The target was the SWIRM domain of lysine-specific histone demethylase 1 homolog 2 from Arabidopsis thaliana.

Target sequence: EKETETEALIALSVGFPIDELLEEEIRAGVVRELGGKEQNDYIVVRNHIVARWRGNVGIWLLKDQIRETVSSDFEHLISAAYDFLLFNGYINFGVSPLFAPY

Starting minibinder sequence: MSEEEKKRKEDFEAIKAVLEALNPIFDKARAELKAALEEKGVSKGESKAILASFQKVKYEIMSKVLDTLMALAQ

The predicted pose of the binder on its target:
């Protein structure tokens, strides 16, 4: 999908390798099994979140915003990716949660 | 595959190659900066702030590179 490829390039530009996990992600256990469908789906979700943040820096990006555009079947991947990105400073850096939309 | 799809794949690979070439340059620069801060005895708090500023500059540069490359591709 063309949008998925664009988001992968956006994630690459901030240091996330194409179609691979960072060692930090592996150590954090973002997926239960490496090298399978779950990892591939996680990477698509992670890249999407990074692209959403890049498109709207200065506004706190909420996990619920990601839930609005992604199937509930992927809830565990949304949580894994969002929590990893937030805790390690890849998103929402320099912004107070008080500046969230809605 | 259509000629349009072939062009998009070629553009994707070209942009990917540029970013993959630049990322290790920034990684090396960060590692050298971190080592210099440690050698000079800069506090952990100050080092963290300096390295965070480095990451922000990298972020801004790479975003401009990507946007420019995508605009040139179409």
């Amino acid at each position: 999908e063309k949008e998925t490829e664009t988001e992968a390039l956006i994630a690459l530009s901030v240091g996330f390798p194409i179609d691979e996990l960072l060692e930090e992600e592996i150590r954090a256990g973002v997926v239960r099994e490496l090298g399978g469908k779950e990892q591939n789906d996680y990477i698509v979700v992670r890249n999407h979140i990074v692209a959403r943040w890049r498109g709207n820096v200065g506004i706190w990006l909420l996990k619920d915003q990601i839930r609005e555009t992604v199937s509930s079947d992927f809830e565990h991947l949304i949580s894994a990716a969002y929590d990893f990105l937030l805790f390690n400073g890849y998103i929402n850096f320099g912004v107070s949660p008080l500046f969230a939309p809605y | 595959m259509s000629e349009e799809e072939k062009k998009r794949k070629e553009d994707f690979e070209a942009i990917k190659a540029v970013l993959e070439a630049l990322n290790p340059i920034f990684d090396k620069a960060r590692a050298e900066l971190k080592a210099a801060l440690e050698e000079k005895g800069v506090s952990k708090g100050e080092s963290k702030a300096i390295l965070a500023s480095f990451q922000k500059v990298k972020y801004e540069i790479m975003s401009k590179v990507l946007d420019t490359l995508m605009a040139l591709a179409q």

All structures and binding effects described here were computed, and none was measured.

The first variant carried Leu66→Ile in the binder's second helix, where leucine lay against target Leu9 and Ile10. The mutation was expected to reduce affinity, and the starting design remained the parent sequence. Isoleucine touched the same residues, but binder Ser63 lost a hydrogen bond to target Arg54, while new contacts appeared elsewhere. Branching close to the backbone may have suited this helical position less well.

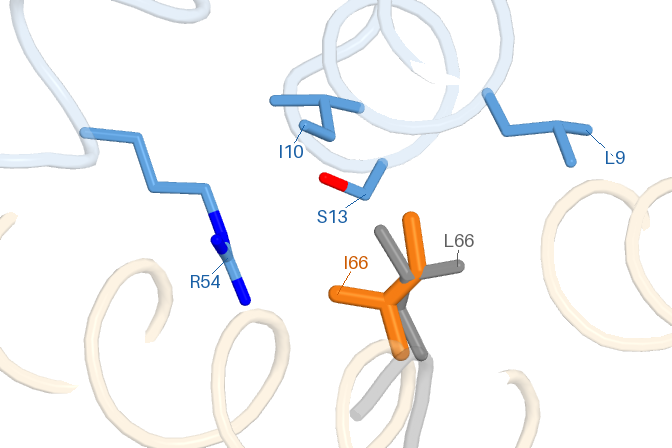
Leu66→Ile is shown with the old side chain in gray, the new one in orange, and target Leu9, Ile10, Ser13 and Arg54 in blue. Each close-up shows one of several predicted models, with close polar atoms joined by dashes; the discussion ignores those that don't recur across predictions.

Gln55→Lys changed a second-helix residue that had no lasting contact with the target. This variant was expected to enhance affinity and became the parent sequence. Lys55 formed a hydrogen bond to the backbone of Gly89, in a target loop. Lysine's greater reach and charged amino group probably made it a better partner for a backbone carbonyl.

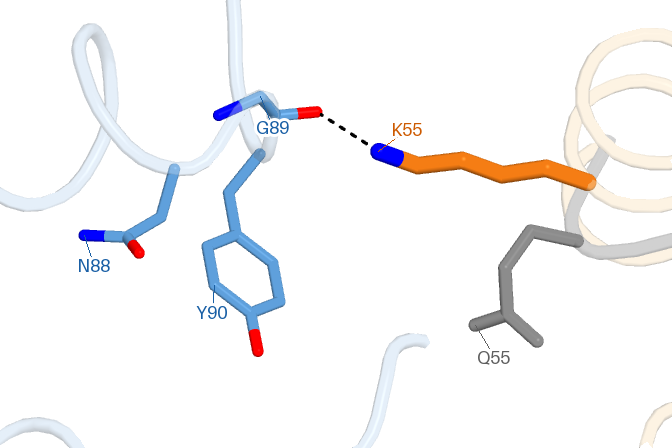
Gln55→Lys is shown with target Asn88, Gly89 and Tyr90.

The next variant combined Arg8→Trp/Lys16→Tyr/Ser63→Gln. Binder Arg8 had rested on target Lys2, and Lys16 on target Leu12 and Ile18, while the Ser63 backbone had hydrogen-bonded to target Arg54. Reduced affinity was expected, and the mutations were dropped. Trp8 added a hydrogen bond to target Glu5 and Tyr16 kept the same neighbors, but Gln63 only leaned against Arg54. The lost bond may have outweighed the gains, although no mutation was tested alone.

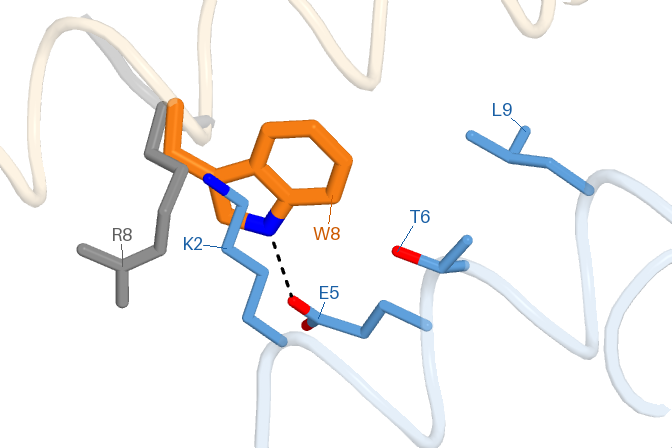
Arg8→Trp is shown with target Lys2, Glu5, Thr6 and Leu9.

Val42→Ile/Lys44→Glu altered the binder's loop and the start of its second helix, where neither residue engaged the target. Affinity was expected to stay about the same, so the parent sequence was retained. The replacements also made no steady contact, which probably explained the indifference even to a charge reversal.

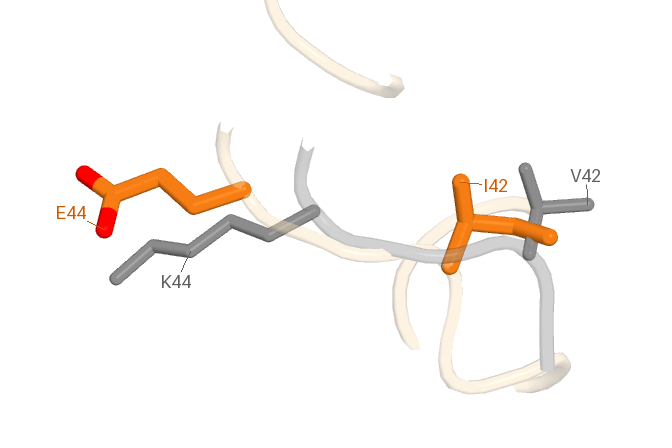
Val42→Ile/Lys44→Glu is shown with no target residue near enough to draw.

Ala17→Lys replaced a first-helix alanine that lay outside the interface. Predicted affinity was essentially unchanged, and the mutation was not kept. Lys17 found no partner. Elsewhere, binder Leu19 gained contact with target Leu9 and binder Arg8 parted from target Lys2, with no evident net effect.

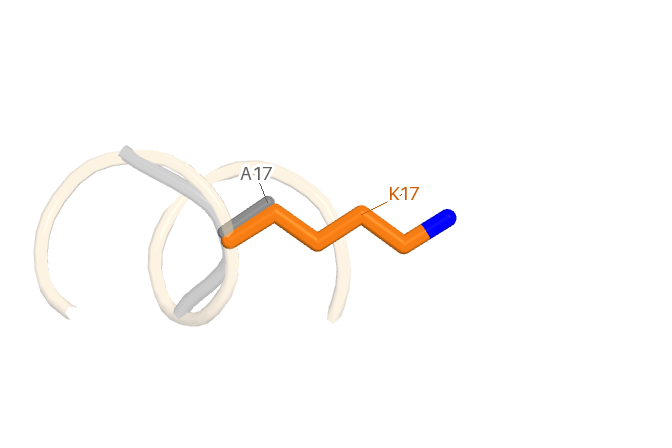
Ala17→Lys is shown without target residues, none being close.

In Leu19→Tyr/Asn23→Glu, the original leucine had nestled against target Leu12 and Ser13, and the asparagine had hydrogen-bonded to the Leu12 backbone. The pair was expected to reduce affinity greatly and was discarded. No reliable bound arrangement emerged, so new contacts could not be assigned. Tyrosine may have been too bulky, and a charged glutamate side chain cannot donate a hydrogen bond as asparagine can; either or both could have been responsible.

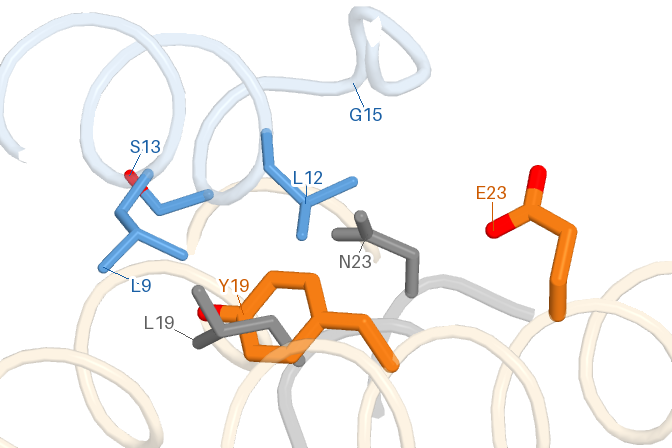
Leu19→Tyr/Asn23→Glu is shown with target Leu9, Leu12, Ser13 and Gly15.

Glu4→Lys/Pro24→Lys/Tyr59→His changed two binder residues outside the interface together with Tyr59, which covered target Val14, Trp53, Arg54, Val57 and Phe93. Little change in affinity was expected, and the parent sequence stood. His59 retained only Val14, neither new lysine engaged the target, and binder Lys55 lost its bond to target Gly89. The contacts did not explain why these losses were tolerated. Removing a proline from the first helix might have compensated.

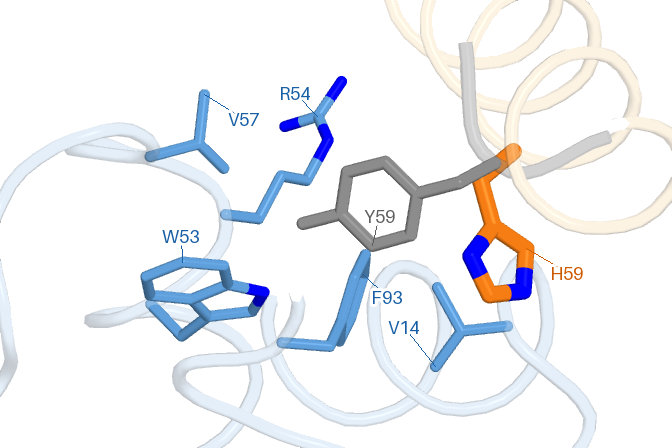
Tyr59→His is shown with target Val14, Trp53, Arg54, Val57 and Phe93.

Ile15→Tyr/Ser63→Asp replaced an isoleucine touching target Leu9 and the serine bonded to target Arg54. A large reduction in affinity was expected, and neither mutation was carried forward. Tyr15 still met Leu9, and Asp63 formed a salt bridge with Arg54 in place of the backbone hydrogen bond. However, binder Asp67 lost its own bridge to that arginine, and binder Tyr59 lost target Trp53 and Val57. The new charge pair may have displaced a better arrangement, though the bulk of Tyr15 could also have contributed.

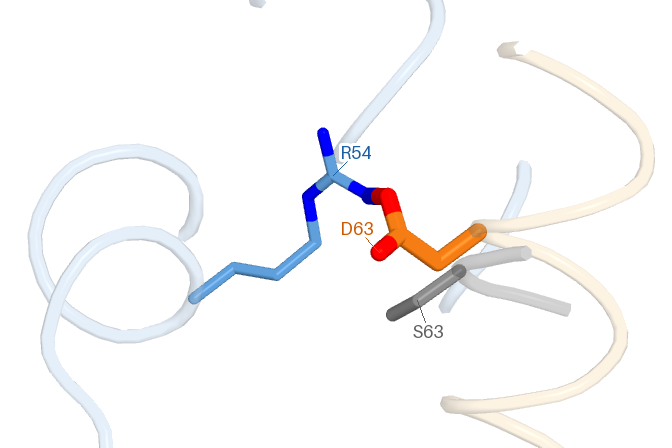
Ser63→Asp is shown with target Arg54.

Ser63→Tyr changed the same serine, with its backbone bond to target Arg54, on its own. This mutation was expected to reduce affinity sharply and was set aside. Tyr63 lay against Arg54 without the bond. Although binder Glu60 gained a salt bridge to that arginine, binder Asn23 and Lys55 both lost their bonds to the target backbone. Losses on both helices suggested that a large side chain here disturbed the seating of the whole binder.

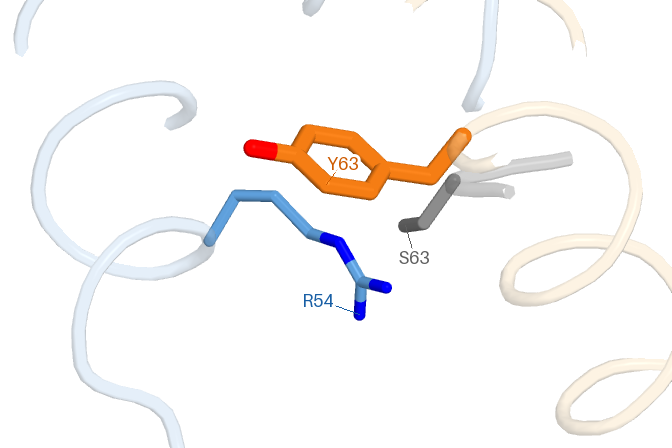
Ser63→Tyr is shown with target Arg54.

Asp11→Asn/Ala35→Ser/Lys44→Glu involved helical binder residues with no persistent target contacts. The combination was expected to enhance affinity slightly, and it became the parent sequence. None of the new residues engaged the target either, so the contacts left the small gain unexplained.

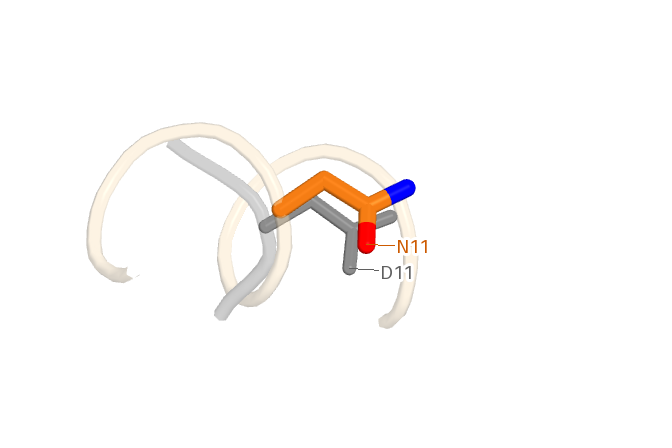
Asp11→Asn is shown with no target residue within drawing range.

Tyr59→Phe/Met70→Leu altered the ring that spanned target Val14, Trp53, Arg54, Val57 and Phe93, along with a methionine resting on target Thr6. Enhanced affinity was expected, and both mutations entered the parent sequence. Phe59 kept all of tyrosine's neighbors, whereas Leu70 only grazed Thr6. The largely nonpolar patch may have preferred a ring without a hydroxyl, but this variant alone could not apportion the gain.

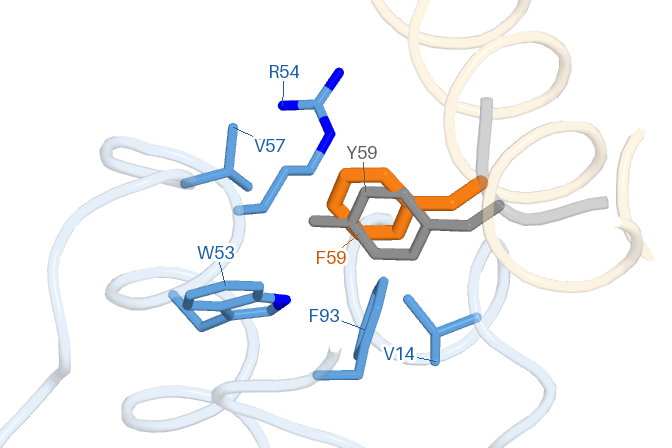
Tyr59→Phe is shown with target Val14, Trp53, Arg54, Val57 and Phe93.

Ile15→Trp/Lys55→Tyr/Phe59→Trp came next. Binder Ile15 had touched target Leu9, Lys55 had reached target Gly89 and Phe93, and Phe59 had occupied the patch around target Trp53. The variant was expected to reduce affinity substantially and was not retained. Trp15 stayed on Leu9, and Tyr55 met target Val14, Tyr90 and Phe93 but made no bond to Gly89. Trp59 lost contact with Trp53. The larger rings probably fitted less well, though their separate effects were unknown.

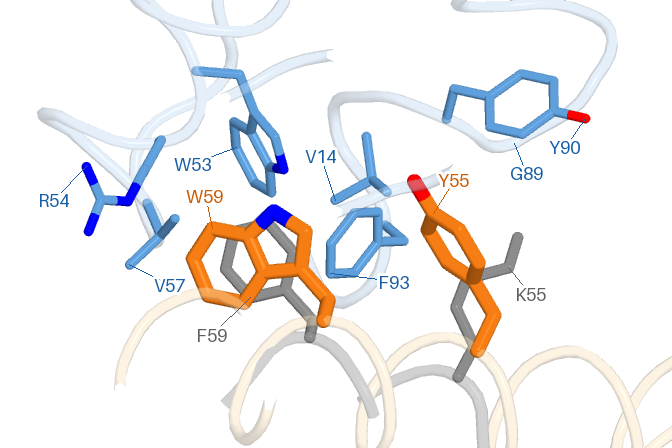
Lys55→Tyr/Phe59→Trp is shown with target Val14, Trp53, Arg54, Val57, Gly89, Tyr90 and Phe93.

Phe59→Tyr returned the hydroxyl to the ring on that same patch while leaving binder Leu70 in place. The reversion was expected to reduce affinity, so phenylalanine stayed. Tyr59 touched the same target residues, and binder Leu66 added target Ser13. This comparison isolated a preference for phenylalanine, plausibly because partly burying a hydroxyl costs favorable interactions with water.

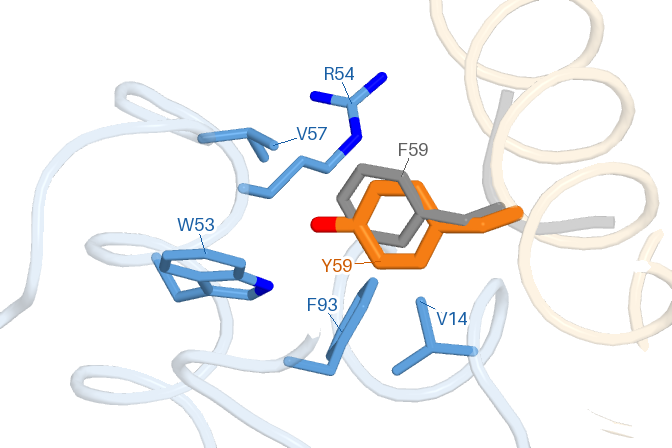
Phe59→Tyr is shown with target Val14, Trp53, Arg54, Val57 and Phe93.

Arg8→Gln/Asp67→Glu replaced the arginine lying against target Lys2 and the aspartate paired with target Arg54. Expected affinity was reduced, and the parent sequence was kept. Gln8 had no steady contact, while Glu67 preserved the salt bridge. Either the lost packing or the extra flexibility of glutamate could have accounted for the decline.

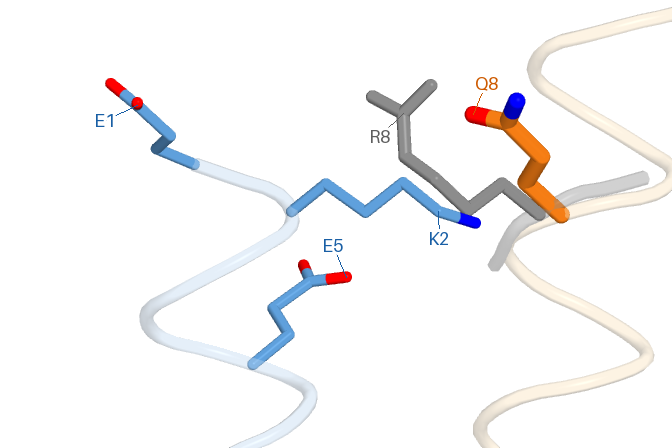
Arg8→Gln is shown with target Glu1, Lys2 and Glu5.

The best design overall carried Asp11→Asn/Ala35→Ser/Lys44→Glu/Gln55→Lys/Tyr59→Phe/Met70→Leu. Together these mutations were expected to enhance affinity greatly over the starting design, and the interface was modelled with confidence.

Final sequence: MSEEEKKRKENFEAIKAVLEALNPIFDKARAELKSALEEKGVSEGESKAILASFKKVKFEIMSKVLDTLLALAQ

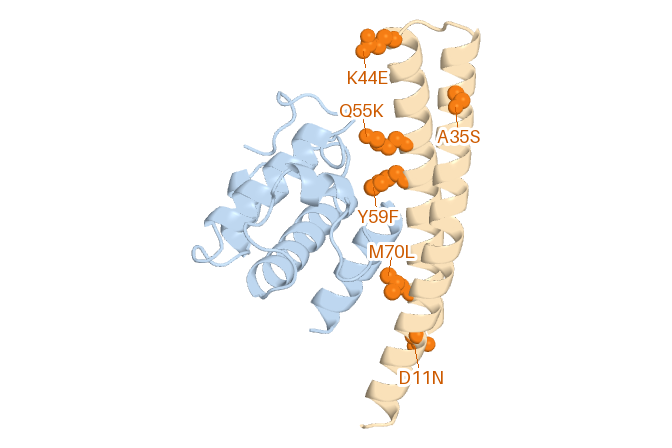
The final complex is shown with the target in pale blue, the binder in pale orange, and side chains that differ from the start as orange spheres.

For this target, the predictions favored a nonpolar binding face bordered by well-placed polar groups. Binder Phe12, Ile15, Leu19 and Leu66 gathered around target Leu9, with leucine preferred to isoleucine at position 66. Binder position 59 covered target Val14, Trp53, Arg54, Val57 and Phe93, where phenylalanine fared better than tyrosine. On the polar side, the favored design used Asn23 and Lys55 to bond to the target backbone at Leu12 and Gly89, and a small Ser63 and an acidic Asp67 to hold target Arg54.

The predictions disfavored every variant that replaced binder Ser63 with something larger. They also disfavored large aromatic residues at binder positions 15 and 19, tryptophan at 59, and the loss of Arg8, Asn23 or Lys55, although these changes were seen only in combinations. An added hydrogen bond or salt bridge did not ensure higher predicted affinity when existing ones were lost.